A phenylalanine in a loop of the target is ringed by side chains from the nanobody's framework and all three of its CDRs. The target is a 2Fe-2S ferredoxin-type domain-containing protein from Pseudobdellovibrionaceae. All structures and effects on binding described here are computed, and none comes from a laboratory test.

Target sequence: MVSSKRLQIKGFFSALEITAGDNLLDTLNANNVGIYQSCGANGSCTTCRVFILKGLENCSPRTEIEAERADERGFEDNERLACQTQVFGDIEIEIVNLEIE

Starting nanobody: QVQLVESGGGLVQAGGSLTLSCVASGRTSNIYQRGWFRQAPGKEREFVAAIDSSGRYRNYADSVKGRFTISRDDAKNTVYLQMNSLKPEETAVYYCAAIELEREGPSSPVTYYWGQGTQVTVSS

The predicted pose of the binder on its target:
Amino acid sequence: MVSSKRLQIKGFFSALEITAGDNLLDTLNANNVGIYQSCGANGSCTTCRVFILKGLENCSPRTEIEAERADERGFEDNERLACQTQVFGDIEIEIVNLEIE
Amino acid sequence: QVQLVESGGGLVQAGGSLTLSCVASGRTSNIYQRGWFRQAPGKEREFVAAIDSSGRYRNYADSVKGRFTISRDDAKNTVYLQMNSLKPEETAVYYCAAIELEREGPSSPVTYYWGQGTQVTVSS
């Protein structure tokens, strides 16, 4: 199956494929990337935080719930909740709470 | 420091199989990903396969999907690359690699470690 967009993760040897419009957290989970997520992808927590290092313009705008969390916690402009982010082009990200054994 | 040592390389006929091993020693507690790269003469080093510390994340270059399998044995601190249905164009030096992550938030440094390589030669 050929994906149309590239998802690079800092610290990963190779990029993942993502389809335009797909949810970032769903894509990470589908590829078994170990990202902590405590709230079931509803935006009520910040454990699925990522930084968009390249390609922020290719990400959906923050949802209302995400914007509330971002204001409360003082997120940087490129700091997103993966569960609230759709991706429409190539991006490079850094996962804040990467699961490591 | 982390040291990586490959073994299992050699000469094999096209269509054959070979298993590479990579033993890690030293401070391995912060190693997040381990993987395999290869470099044919006159070419750039290319990604082959990766596995994360949990063993759940596994990724492969498109050219090897379905034929190569990466796995790990944590008791032996060893990562394996099972190579089936080998083709002559897969003749290369295969390098074991590891990524160390220091968990310090979004700017955490990433350190790469490389083995010395093991030659795989696939005869036609």

With each chain numbered sequentially, that phenylalanine is target F13. Binder Q33, F37, F47, A50, A97, I99 and Y112 surround it, and Q33 also hydrogen-bonds to its backbone. Each step mutates the working design, the best so far.

## Step 1: Two new rings

With R34W/S53Y, the binder is predicted to bind much as before. Binder W34, like the arginine, only grazes target F13. Binder Y53 reaches further than serine, lying against target E99, I100 and E101 and hydrogen-bonding to their backbone at E99 and I100. The added contacts bring no evident benefit, and the starting design stays.

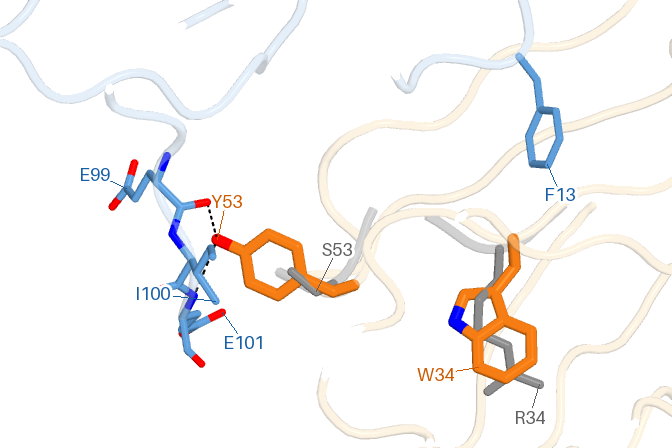
S53Y and R34W with target F13, E99, I100 and E101, showing old side chains in gray, new ones in orange and target residues in blue. Here and below, any dashes link polar atoms that lie close in one sampled model; some don't hold up in repeat predictions, and the text doesn't count them.

## Step 2: Moving an aspartate

Under D52H/I99D, predicted binding drops sharply, and no reliable complex emerges. Binder D52 only brushed target N32, whereas I99 rested on target G11, F12 and F13. A carboxylate among those rings is the likelier cause, though neither mutation is tested alone. Both are dropped.

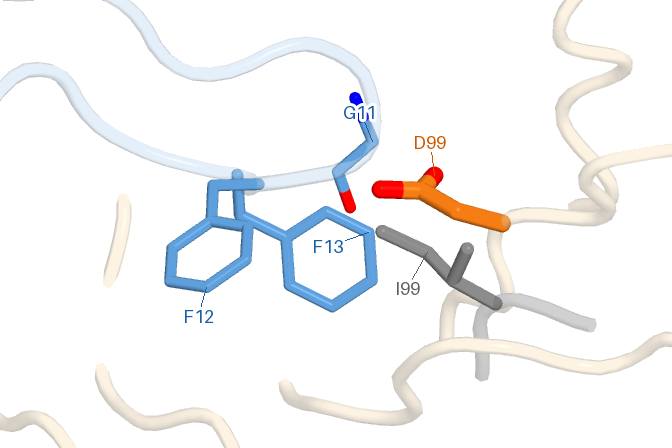
I99D with target G11, F12 and F13.

## Step 3: Tyrosine and glutamate

Relative to the working design, S53Y/V110E is predicted to favor complex formation. Where serine made little contact, binder Y53 now meets target F12, L98 and I100 and hydrogen-bonds to the backbone of G34. Binder E110 keeps valine's contact with target K10, whose charge may suit it, and bonds to the backbone of target G11. The credit cannot be divided, and both mutations are carried forward.

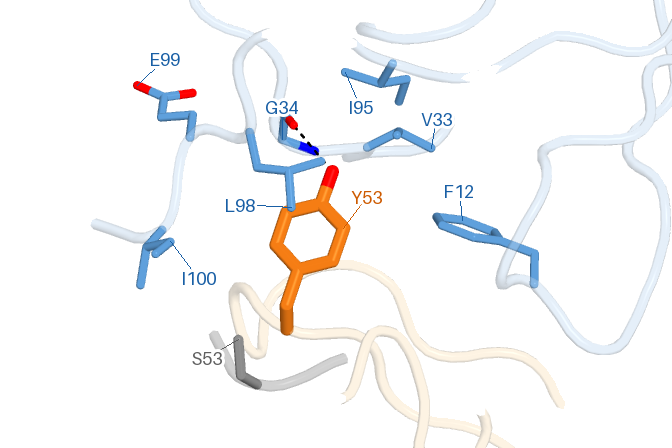
S53Y with target F12, G34, L98 and I100.

## Step 4: Exchanging aromatics

Swap in Y32F/Y57W and the binder ends up weaker in the prediction. Binder F32 keeps the tyrosine's contacts with target G11 and L98 and adds F12. Binder W57 holds target F12, N31 and V33 but loses L16, so the larger ring may fit less well. Neither mutation is kept.

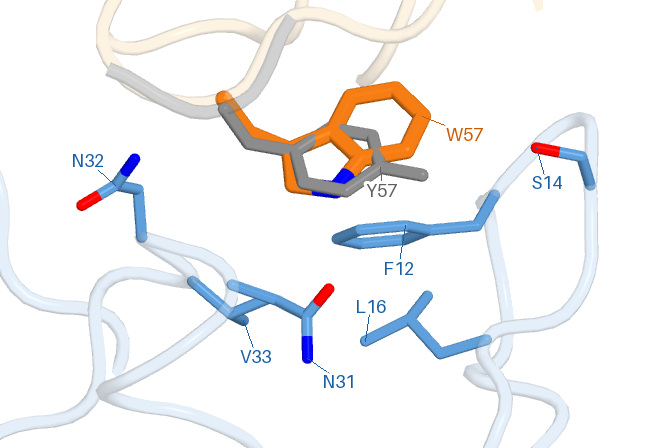
Y57W with target F12, L16, N31 and V33.

## Step 5: Along CDR3

With S108Y/E110V, the binder is expected to bind about as avidly as before. Binder Y108 retains the serine's backbone hydrogen bond to target K10 but loses those to E94. Binder V110 still touches target K10, without the bond to G11. Contacts regained by binder Y32 and F47 may compensate. The working design stands.

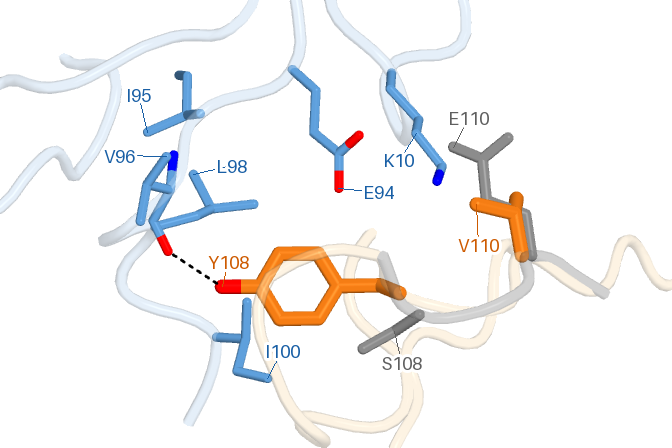
S108Y/E110V with target K10, E94, I95 and L98, the old binder laid onto the new pose.

## Step 6: Glutamine and leucine

For Y32Q/A98L, computed binding goes down. Binder Q32 touches target G11 and L98, as tyrosine did, and also F12. Binder L98, like alanine, scarcely reaches target F13. The contacts do not explain the loss, and the pair is set aside.

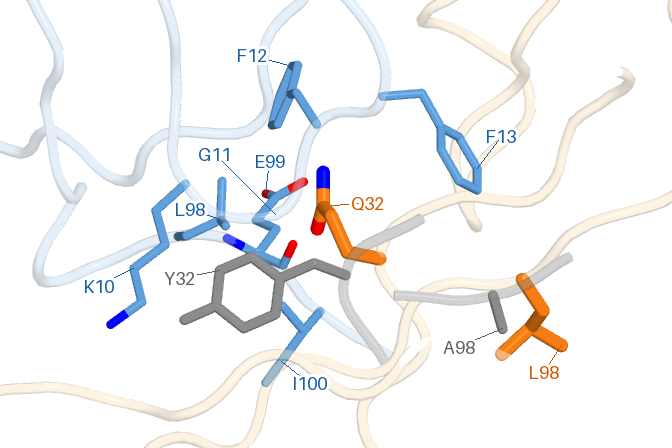
Y32Q/A98L with target G11, F12, F13 and L98.

## Step 7: The CDR2 tyrosines

Compared with the working design, Y53K/Y57F seems to leave modelled complex formation unaffected. Binder K53 gives up target F12, L98 and the G34 bond to lie along I100 and E101, where its charge may be welcome. Binder F57 loses target N31 but keeps F12, L16 and V33, suggesting that the hydroxyl is dispensable. The pair is not adopted.

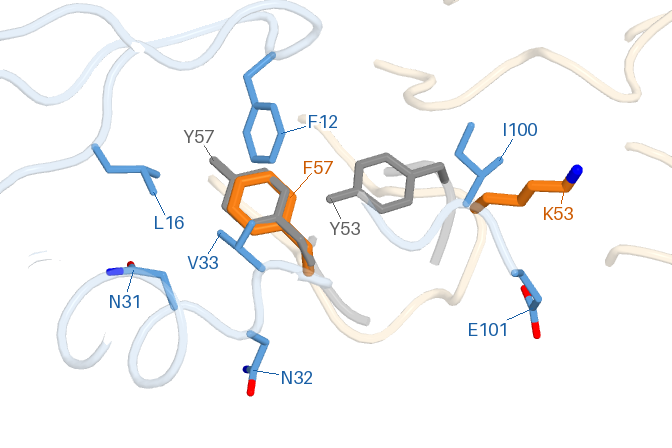
Y53K/Y57F with target F12, L16, V33, I100 and E101.

## Step 8: Neighbors in CDR2

Introduce D52T/Y53L and the predicted result is a weaker binder. Binder T52 settles against target F12, which aspartate only skimmed. Of the tyrosine's partners, binder L53 retains just target I100. Lysine shed the same contacts without apparent cost in step 7, so their loss alone is a doubtful explanation. Both mutations are discarded.

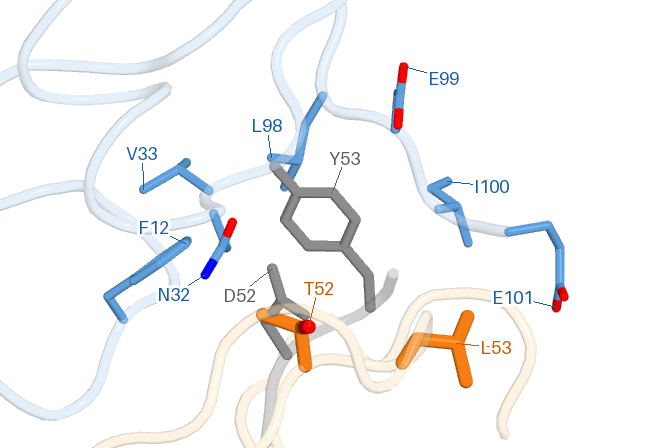
D52T/Y53L with target F12, N32, L98 and I100.

## Step 9: Rings in CDR2 and CDR3

With Y57F/S108Y, the binder is predicted to bind more avidly. Binder F57 again keeps target F12, L16 and V33. Binder Y108 trades the serine's hydrogen bonds for packing against target K10, E94 and L98 and a bond to the I95 backbone, while binder Y53 leaves target F12, G34 and L98. Each mutation appeared earlier in a neutral pair, so context seems to matter. Both join the working design.

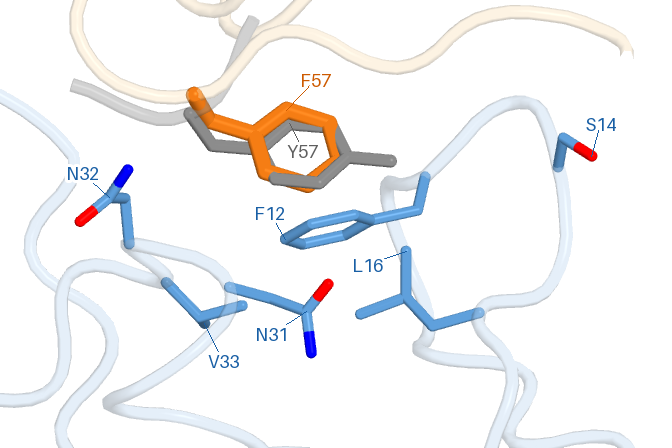
Y57F with target F12, L16, N31 and V33.

## Step 10: Positions 33 and 105

After Q33L/G105Y, predicted binding falls steeply, and the binder cannot be placed with confidence. Binder G105 had no steady contact, but Q33 lay against target F12 and F13 and bonded to the F13 backbone. Suspicion therefore falls on the leucine, without proof. The working design is unchanged.

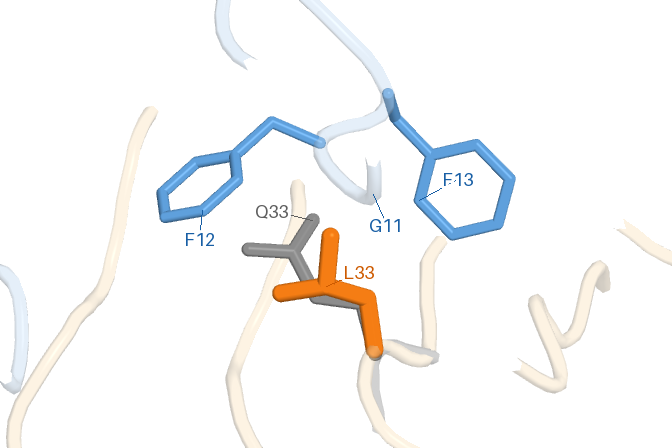
Q33L with target G11, F12 and F13, the variant laid onto the earlier pose.

## Step 11: Two aliphatic replacements

Relative to the working design, Q33L/E110V is predicted to strongly disfavor complex formation. Again there is no dependable pose. The pair removes the side chains that bonded to the backbone of target F13 and G11. Since E110V was tolerated in step 5, Q33L is the likelier culprit. Neither is retained.

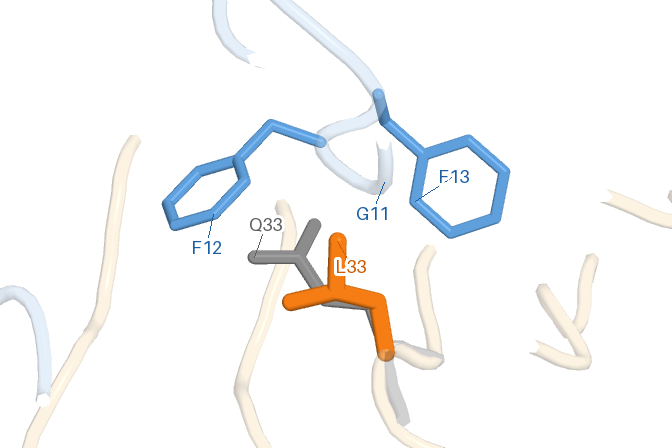
Q33L beside target G11, F12 and F13, with this variant superposed on the earlier pose.

## Step 12: Rings in CDR1 and CDR3

Swap in Y32F/G105Y and the modelled binder ends up stronger. Binder F32 keeps target F12, L98 and I100, a nonpolar patch suited to a plain ring, and adds G11. Where glycine had no lasting partner, binder Y105 hydrogen-bonds to target R49 and leans on V96, while binder P106 gains target F51. The wider footprint plausibly helps, although neither mutation is isolated. Both are carried forward.

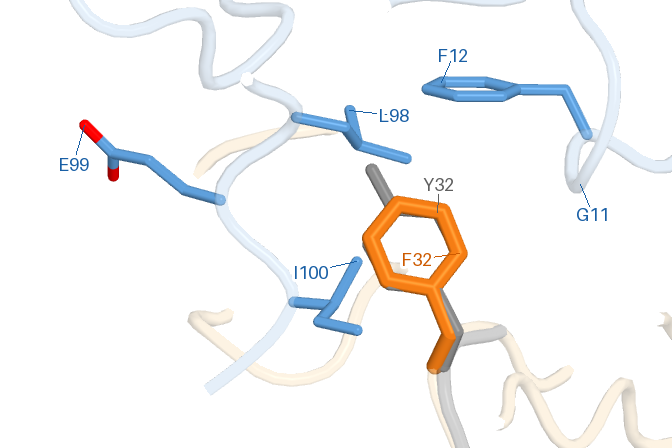
Y32F with target G11, F12, L98 and I100.

## Step 13: Two small polar residues

With N59Y/S107D, the binder is expected to bind far less avidly, and its placement becomes uncertain. Binder N59 only skirted target S14, A15 and L16, while S107 hydrogen-bonded to target K10 and E94. Aspartate may repel E94, or tyrosine may crowd the interface. The pair is rejected.

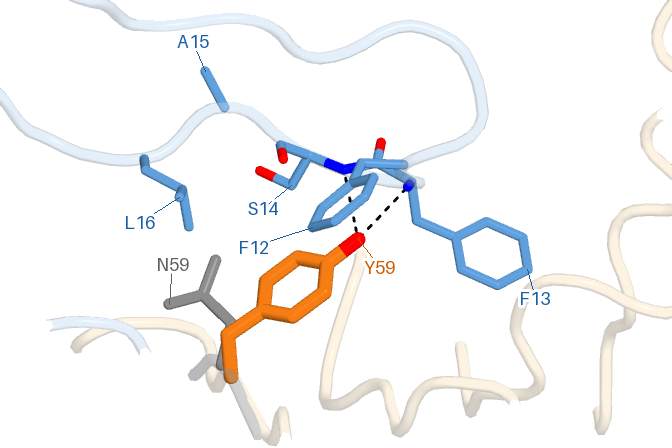
N59Y with target S14, A15 and L16.

## Step 14: Leucine and valine revisited

When Q33L/E110V is applied to the newer working design, computed binding again drops sharply. The binder adopts a different pose. Its residue 33 leaves target F12 and F13 for Q86 and F88, and residue 110 leaves target K10 and G11 for N23. The step 12 mutations apparently cannot hold the original arrangement, and the pair is dropped.

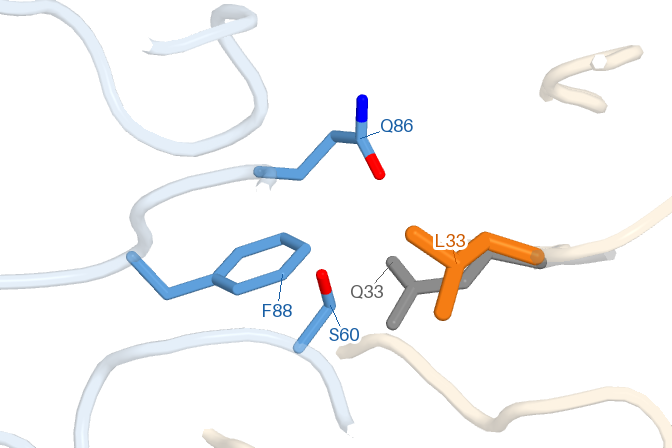
Q33L with target S60, Q86 and F88, the old binder laid onto the new pose.

## Step 15: Methionine and leucine

Against the working design, Q33M/P106L seems to leave predicted complex formation unaffected. Binder M33 stays on target F12 and F13 without the backbone bond, and L106 loses proline's contact with target F51. That bond thus appears dispensable: leucine's trouble at binder position 33 may be its branched shape. The working design stays.

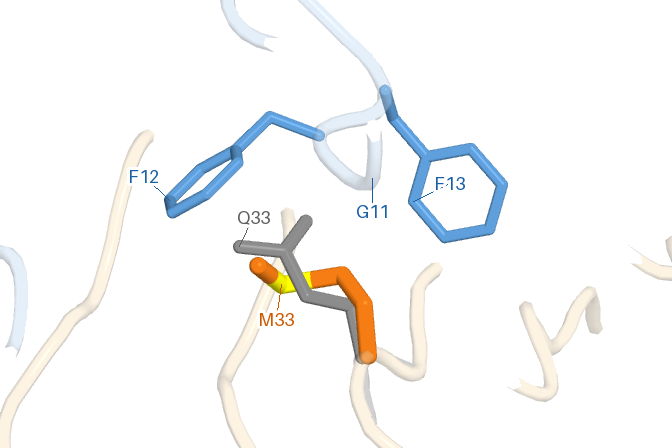
Q33M with target G11, F12 and F13.

## Step 16: Opposite charges

Put in Q33E/Y53K and the binder is predicted to be far weaker. Binder E33 keeps glutamine's contacts, while K53 largely loses the tyrosine's hold on target E99, I100 and E101. Binder A50 and R103 also lose contacts. Because Y53K was tolerated in step 7, a charge beside target F12 and F13 is the more plausible cause. Neither mutation is kept.

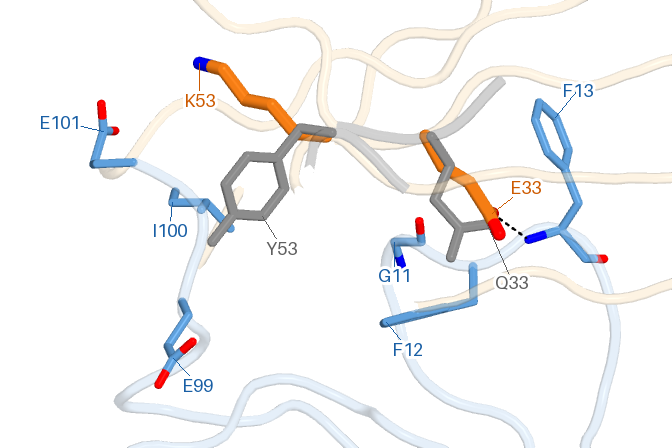
Q33E/Y53K with target F12, F13, E99, I100 and E101.

## What this target wants

The best design comes from step 12. It carries Y32F/S53Y/Y57F/G105Y/S108Y/V110E and is predicted to bind far better than the start, with a confidently modelled interface.

Final sequence: QVQLVESGGGLVQAGGSLTLSCVASGRTSNIFQRGWFRQAPGKEREFVAAIDYSGRFRNYADSVKGRFTISRDDAKNTVYLQMNSLKPEETAVYYCAAIELEREYPSYPETYYWGQGTQVTVSS

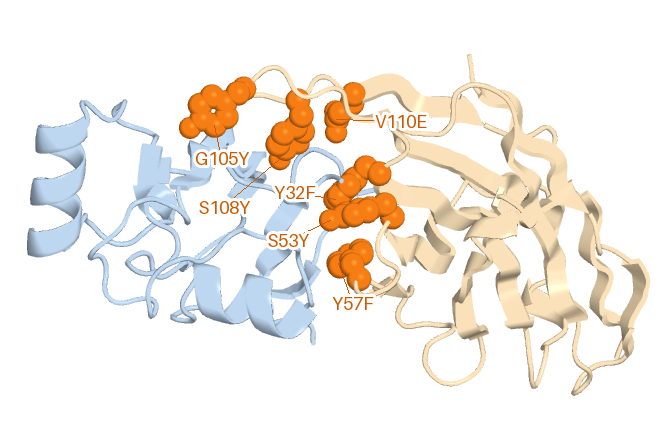
The final complex, with the target pale blue, the binder pale orange and side chains that differ from the start as orange spheres.

The predictions favor an uncharged enclosure for target F13, built from binder F37, F47, A50, A97, I99 and Y112, with a neutral, unbranched glutamine or methionine at 33. Beside it, they favor phenylalanines at binder 32 and 57, covering target F12 and its nonpolar neighbors.

Around this core, they favor side chains that combine packing with hydrogen bonds: binder Y53 along target E99 to E101, Y105 at target R49 and V96, Y108 at target K10, E94 and I95, and E110 at target K10 and G11. Binder S107 adds bonds to target K10 and E94.

They most strongly disfavor designs with an acid at binder 33 or 99, leucine at 33, or N59Y/S107D. Smaller predicted losses accompany Y32F/Y57W, Y32Q/A98L and D52T/Y53L. Since every mutation comes paired with another, each preference for a single residue remains an inference.